Target, the DNA replication protein DnaC from an uncultured Blautia species (possibly a single domain of it): MVYDTAGHIFAQFEQQKFTREEEADDHVERVLNCDLLILDDLGSEMTTSFVQSALYQIVNTRQMERRSTIISTNLTPGELARRYTPQIASRIEGEYTLLPFAGEDIRKLKKERARGN

Starting binder, a 72-residue minibinder: SSRSRSRRPLAVLVYNPGGNSPSVRAFLEVAASLADDPEEVLRALAEANEEFQRDGLSPEEARRRIRRMLLQ

Predicted starting complex, target first:
């Protein structure tokens, strides 16, 4: 089981491609093949063609191997399509279950519930 | 039995429009270290969702909450 941020995962995928370091190879293999991947904070990183390619590889490989994945993001499906490509967004939309957290700041919700309830 | 419960892998998009959520991150980090069953992580996160929104759990409180959910 692997927990990591999207930016760090994508940096490791990029590093593997350019340097072929053994440590980067191990991390990439764990991300692709672990029983559960938690990819946190998708959308906070700088988006490049390497990032788009890496995300596509992760989503497709884990789906094909029937591995469980949790992706955390503040991006809407439309923003995912713009940021990472329509192909990635369509794959996630078709295969992933959406678990929404509230659309407002937690501090604002806490203040309102304390007063209005 | 257990094979039917884990027949299909979980694929979940956790959407947090508020942006940074240190308490959700802390929750997910501990869940990754303790859970052997991805469905337990999802269930625990769904159950805690209303509490995160209502009470604004600190990262420390989030870590304690997920430990209790998974160790029981």
């Amino acid at each position: 089981m692997v927990y990591d941020t999207a930016g760090h995962i994508f940096a490791q995928f990029e590093q593997q491609k350019f340097t072929r370091e053994e440590e980067a190879d191990d991390h990439v293999e764990r991300v692709l093949n672990c029983d559960l991947l938690i990819l946190d904070d998708l959308g906070s990183e700088m988006t490049t063609s390497f990032v788009q390619s890496a995300l596509y590889q992760i989503v497709n490989t884990r789906q094909m191997e029937r591995r469980s994945t949790i992706i955390s993001t503040n991006l809407t499906p439309g923003e995912l399509a713009r940021r990472y490509t329509p192909q990635i967004a369509s794959r996630i939309e078709g295969e992933y279950t959406l678990l929404p957290f509230a659309g407002e700041d937690i501090r604002k919700l806490k203040k309102e519930r304390a007063r209005g309830n | 039995s257990s094979r039917s419960r884990s027949r299909r892998p979980l694929a979940v998009l956790v959407y947090n429009p508020g942006g940074n959520s240190p308490s959700v991150r802390a929750f997910l980090e501990v869940a990754a270290s303790l859970a052997d069953d991805p469905e337990e992580v999802l269930r625990a996160l769904a159950e805690a969702n209303e509490e995160f929104q209502r009470d604004g759990l600190s990262p420390e409180e989030a870590r304690r909450r997920i430990r209790r959910m998974l160790l029981q």

The binder lays its strand, A11 to Y15, between two target strands, making backbone hydrogen bonds to target T69, I71 and T73 on one side and T97, L99 and F101 on the other. Its first helix covers target Y3 and I38, and binder R25 forms a salt bridge with target D40. Its second helix lies over target L36, L99 and F101. Nothing here is measured: the structures are predicted, and every judgment of binding is inferred from them.

Step 1, P17I/A35I/L45A, is predicted to impair binding. Originally, binder loop residues P17 and A35 touch target A102 and M1 respectively, and L45 in the second helix meets target L99 and F101. The variant cannot be placed reliably, so neither contacts nor blame can be assigned.

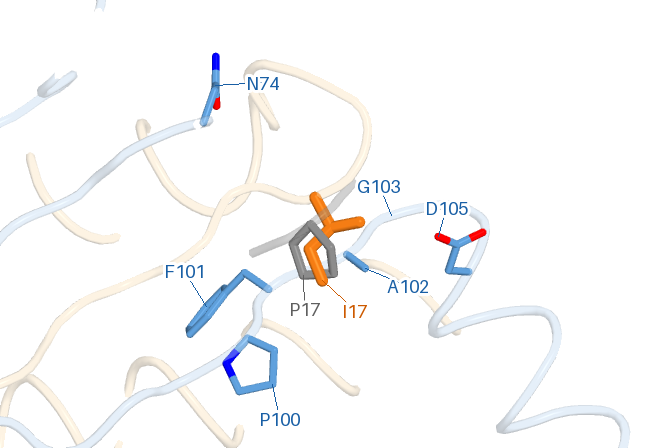
P17I near target P100, F101 and A102, with the old side chain gray, the new one orange and target residues blue. Here and below, any dashes link polar atoms that lie close in one sampled model; the text counts only contacts that most of the models share.

Step 2, N49S, gives a better predicted binder and becomes the running best. In the second helix, serine keeps asparagine's hydrogen bond to the target P100 backbone and its contact with F101, and adds target L99. Binder Q53 also reaches target P100. The shorter polar side chain may let the helix sit closer.

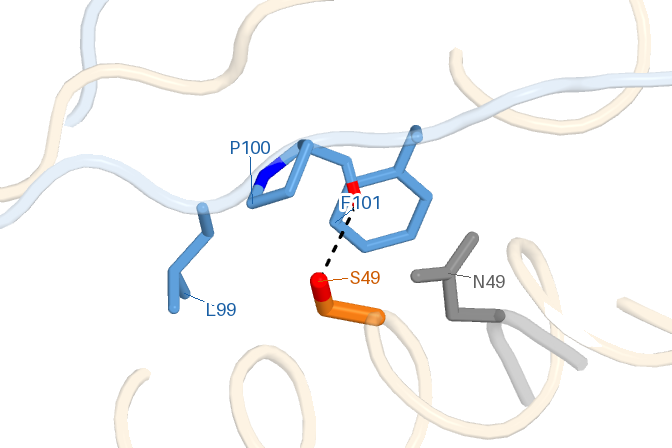
N49S with target L99, P100 and F101.

Step 3, Y15E, is predicted to impair binding. At the end of the binder strand, tyrosine touches target N74, L75, T76 and L98. Glutamate keeps the backbone hydrogen bonds, but of those neighbors retains only L98. Losing the ring's broad surface is a likely cost.

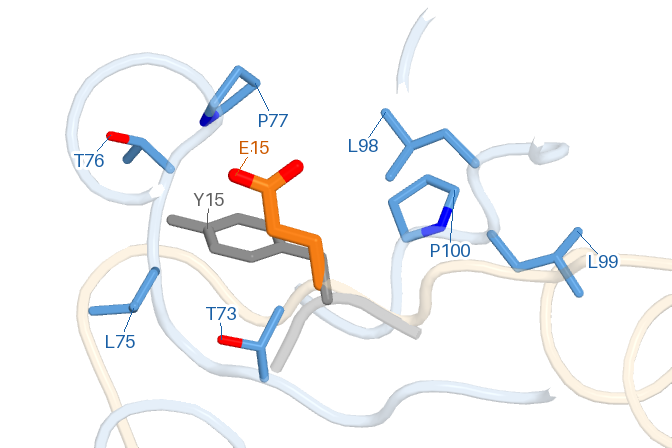
Y15E with target L75, T76 and L98.

In step 4, V12A makes a much poorer predicted binder. Valine, in the strand, touches target L99 while its backbone pairs with T69 and I71. With alanine the binder docks differently, pairing this position with target L99 and touching F101. In this background, valine's bulk may help hold the strand in place.

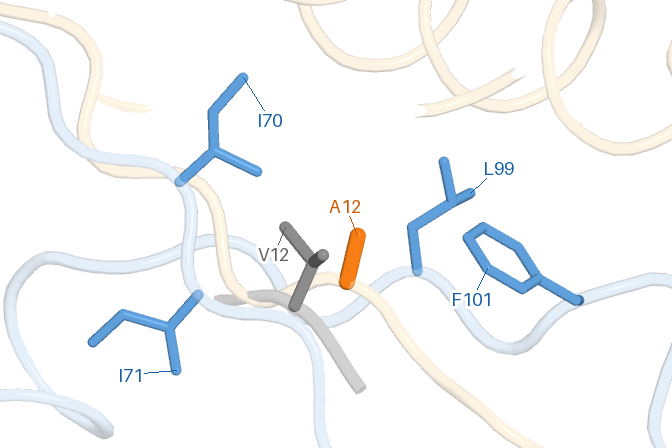
V12A with target I70, I71, L99 and F101, the old binder laid onto the new pose.

Step 5, L13F, leaves predicted binding about level and is not kept. The ring preserves this strand position's backbone bonds and its contacts with target I71, T73, I92, Y96 and L98, and adds L80. This largely hydrophobic pocket seems to accept extra bulk without rewarding it.

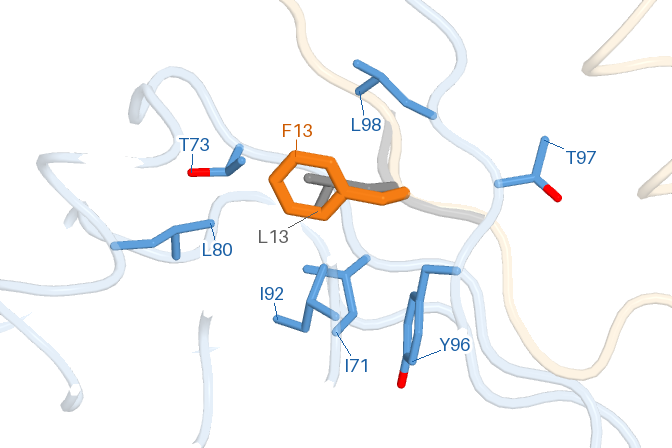
L13F among target I71, L80, I92, Y96 and L98.

Step 6, L57Q, yields a poorer predicted binder. The loop leucine only grazes target E104, and glutamine has no lasting target contact. Elsewhere, binder R25 loses a salt bridge to target D41 and contacts around target M1 rearrange, so the effect may be indirect.

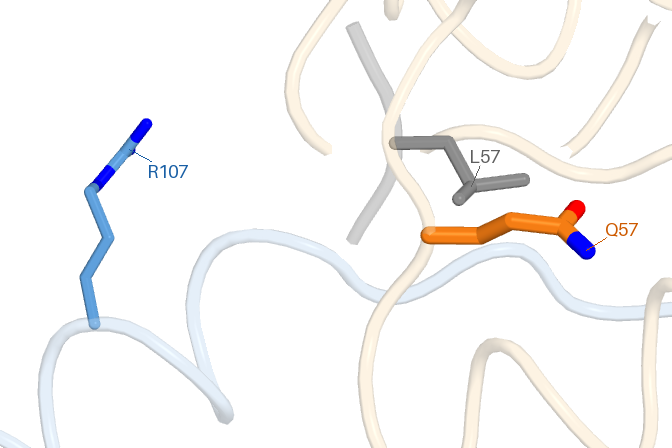
L57Q near target R107.

Step 7, S49V, is predicted to impair binding severely. Valine has no hydroxyl to bond with the target P100 backbone, and it touches target T97 instead of L99 and F101. The pose shifts, and binder L45 and F52 both leave target F101. Since asparagine and serine each make the hydrogen bond, a donor here probably helps position the second helix.

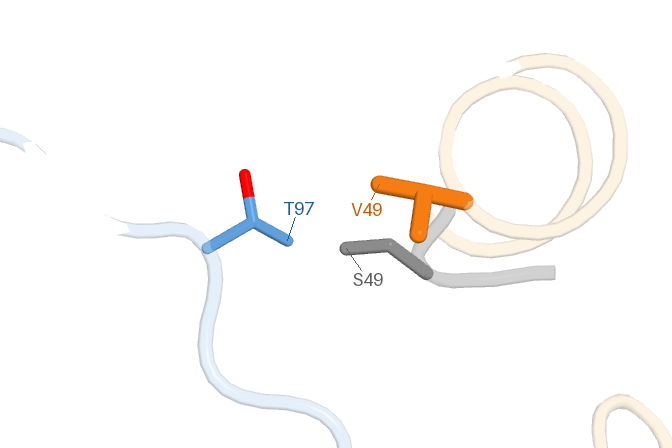
S49V with target T97, the old binder laid onto the new pose.

With step 8, R8K, predicted binding is essentially unchanged, and arginine stays. Neither side chain holds a contact with the target from this N-terminal loop, and the positive charge is conserved. Binder F52 picks up target A102 and G103 without evident benefit.

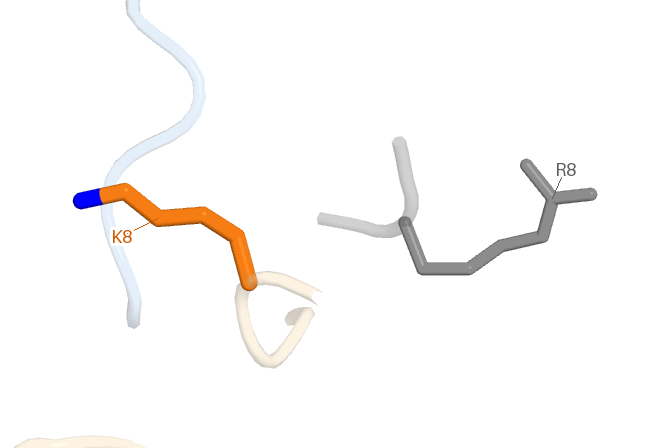
R8K, the old binder laid onto the new pose, with no target residue close enough to draw.

Step 9, F52W, is a poorer predicted binder. Phenylalanine in the second helix rests against target F101, whereas tryptophan finds no stable partner. The pose shifts, separating binder Y15 from target L75 and binder Q53 from target P100. The larger ring may not fit this spot.

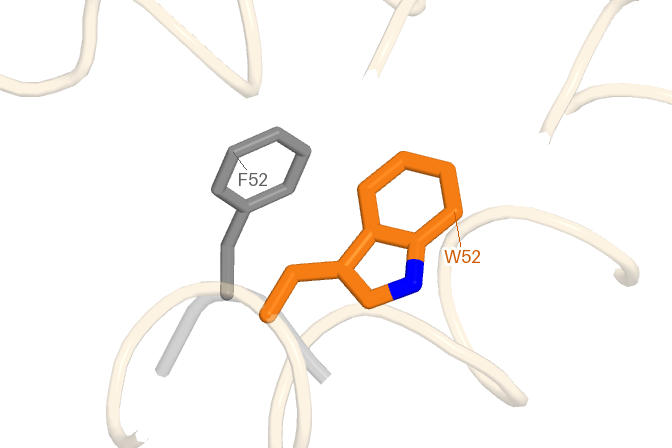
F52W, the old binder laid onto the new pose, with no target residue close enough to draw.

Step 10, R7P, is predicted to impair binding. The loop arginine only brushes target R66, and proline makes no persistent contact. Binder A35 and V41 lose target M1, while binder A32 gains target Y3. These small changes do not clearly explain the result.

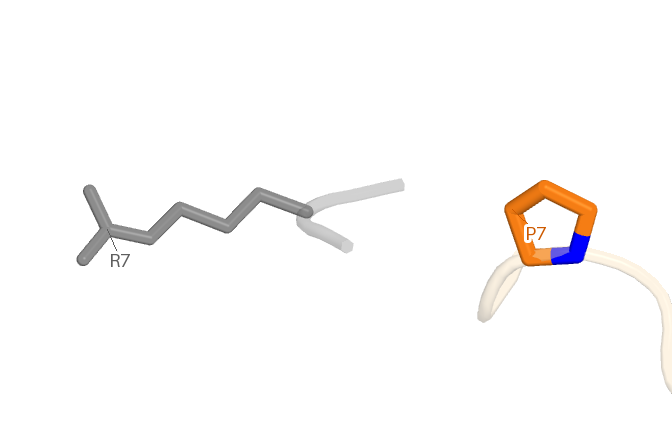
R7P, the old binder laid onto the new pose, with no target residue close enough to draw.

In step 11, L10S makes a poorer predicted binder. Just ahead of the strand, the leucine's backbone bonds to target T69. With serine the pose shifts and the partner becomes target T73. Leucine may help set the strand's register, meaning which residues pair across it.

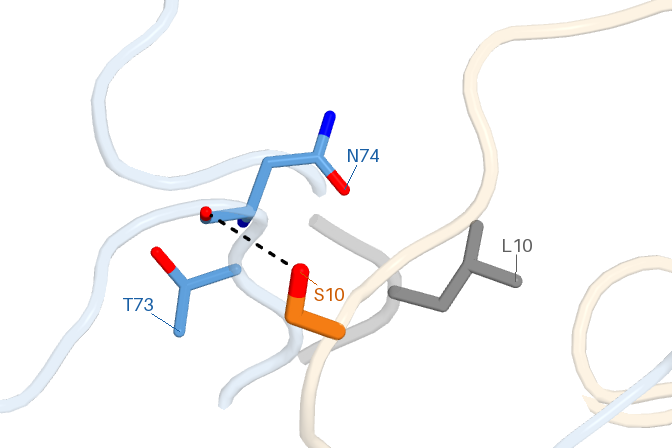
L10S with target T73 and N74, the old binder laid onto the new pose.

Step 12, D37S, is predicted to improve binding and joins N49S in the running best. In the loop before the second helix, aspartate and serine alike make only glancing contact with target M1, so contacts do not explain the gain. Removing a negative charge near target D35 could help.

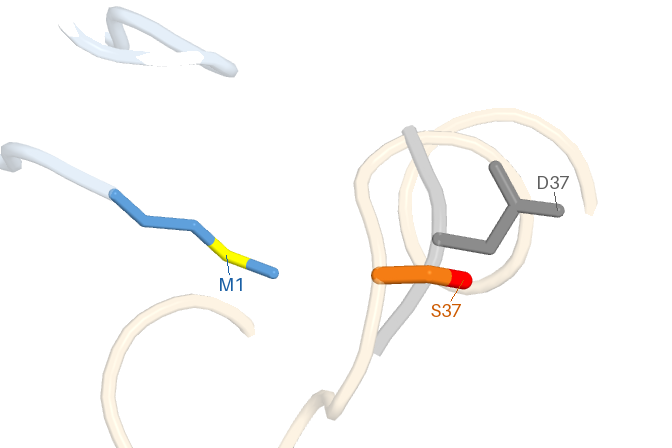
D37S beside target M1.

Step 13, V12A/F27I/P59Y, gives a better predicted binder, and all three substitutions enter the running best. A12 keeps valine's backbone pairing with target T69 and I71 and its contact with L99. In the first helix, I27 reaches target F101, where F27 had no regular contact. Y59, in the third helix, grazes the same ring, which proline did not. Binder S21 gains a hydrogen bond to target D41, while binder V24 leaves target F101.

No single substitution can be credited. The contrast with step 4 suggests that alanine's fit at position 12 depends on the rest of the binder.

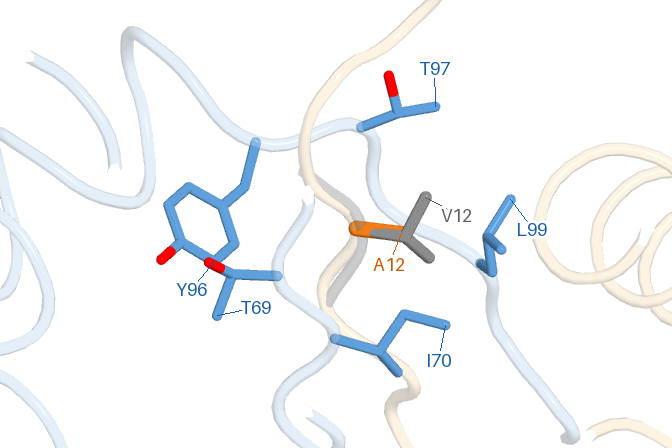
V12A with target T69, I70, T97 and L99.

Step 14, Y15L/L42Q/Y59W, is a much poorer predicted binder. L15 keeps the backbone bonds but gives up tyrosine's contacts with target T76, L98 and P100. In the second helix, L42 lies against target I70, whereas polar Q42 only skims T97 and L99. W59 makes fuller contact with target F101. The lost packing at 15 and 42 may outweigh that gain, though the effects cannot be separated.

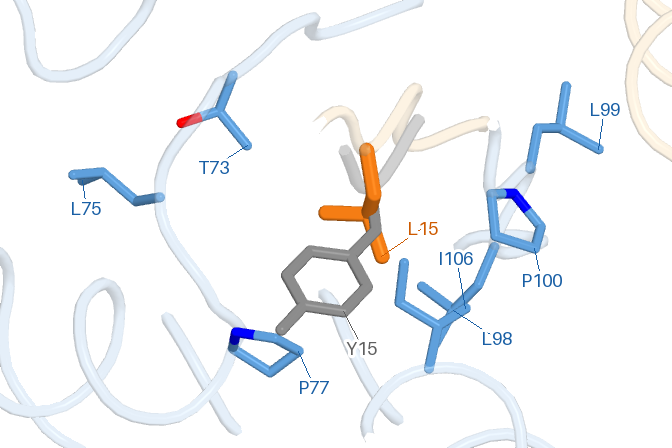
Y15L with target L75, L98 and P100.

Step 15, P38Q, is predicted to impair binding sharply. Proline sits at the start of the second helix, against target D35 and L36. With glutamine, no dependable pose emerges. Proline's rigid ring may both start the helix and fit this surface.

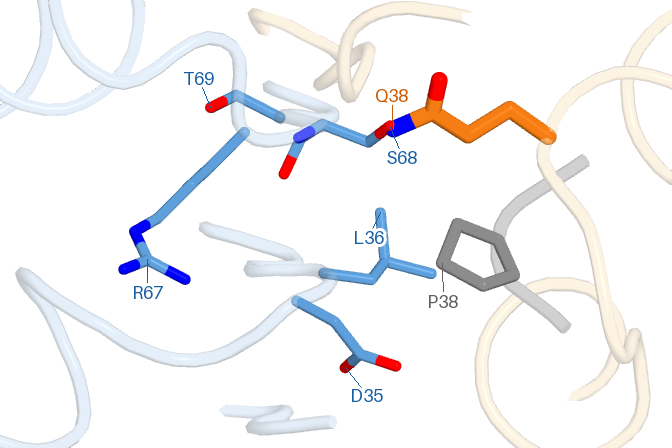
P38Q with target D35 and L36, the variant laid onto the earlier design's pose.

Step 16, Y15E/P17M/V24L, makes little difference to predicted binding and is not kept. E15 loses tyrosine's side-chain contacts but keeps its backbone bonds. M17 extends proline's contact with target A102 to P100 and L109, and adds a backbone bond to target F101, since it has the amide hydrogen proline lacks. L24, in the first helix, reaches target F101, where valine only brushed S72, although binder I27 leaves that ring. The gains may offset the cost Y15E shows alone in step 3.

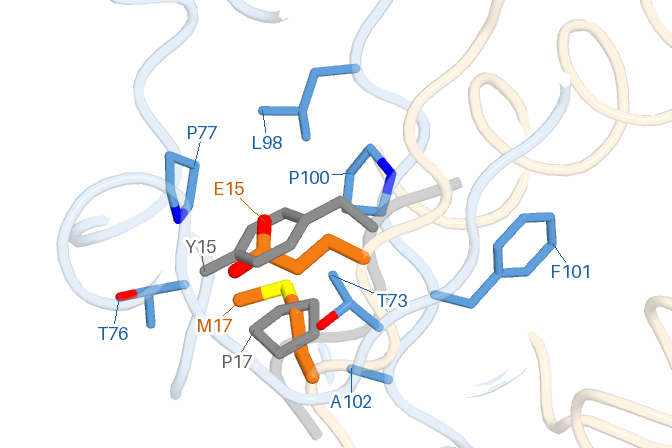
Y15E and P17M with target T76, L98, P100, F101 and A102.

Step 17, M69R, leaves predicted binding about the same and is not kept. Neither side chain engages the target from the third helix. Binder Q53 gains a hydrogen bond to the target P100 backbone, while binder L28 loses target I38.

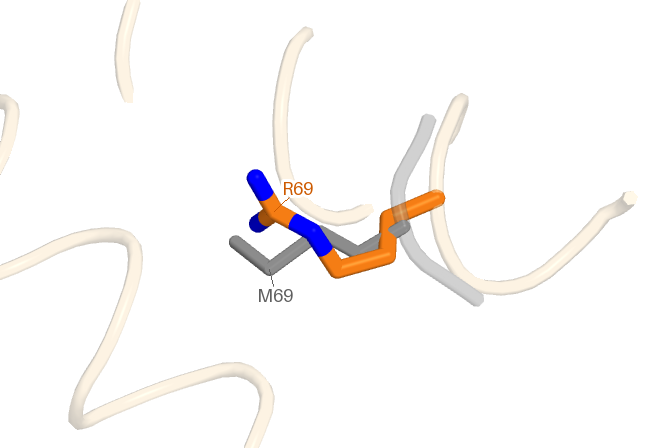
M69R, with no target residue close enough to draw.

The best design overall comes from step 13 and carries V12A/F27I/D37S/N49S/P59Y. It is a far better predicted binder than the start, and its interface is modelled with confidence.

Final binder: SSRSRSRRPLAALVYNPGGNSPSVRAILEVAASLADSPEEVLRALAEASEEFQRDGLSYEEARRRIRRMLLQ

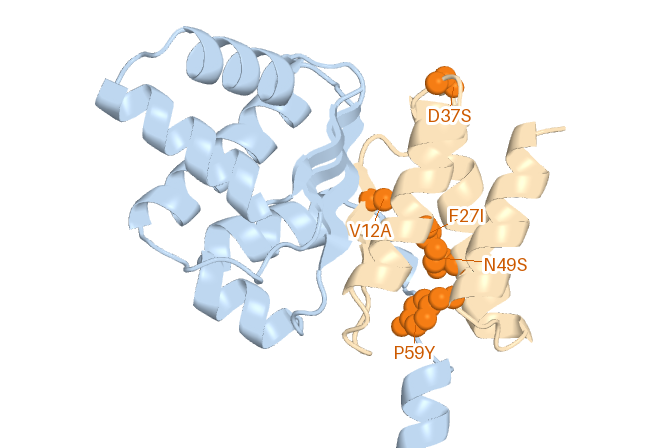
The whole final complex, with the target pale blue, the binder pale orange and side chains that differ from the start as orange spheres.

The predictions favor a binder strand paired in register with target T69 to T73 and T97 to F101. Along that stretch they favor leucine at binder position 10, leucine or phenylalanine in the pocket at 13, and tyrosine at 15, whose loss is tolerated only alongside other changes. Alanine at 12 is favored only in the combination that includes S37, I27 and Y59.

Around target F101, the favored arrangement is hydrophobic, with binder V14, I27, A48 and F52, plus a small hydrogen-bond donor at 49 for the target P100 backbone. The favored design also has proline at 38 against target L36, serine at 37, and L42 against target I70. Its first helix sets L28 against target Y3 and I38, with S21 and R25 meeting the acidic target D41 and D40.

The predictions disfavor valine at 49, tryptophan at 52, glutamine at 38 and serine at 10. They also disfavor R7P and L57Q, so a position with little target contact is not necessarily free to change.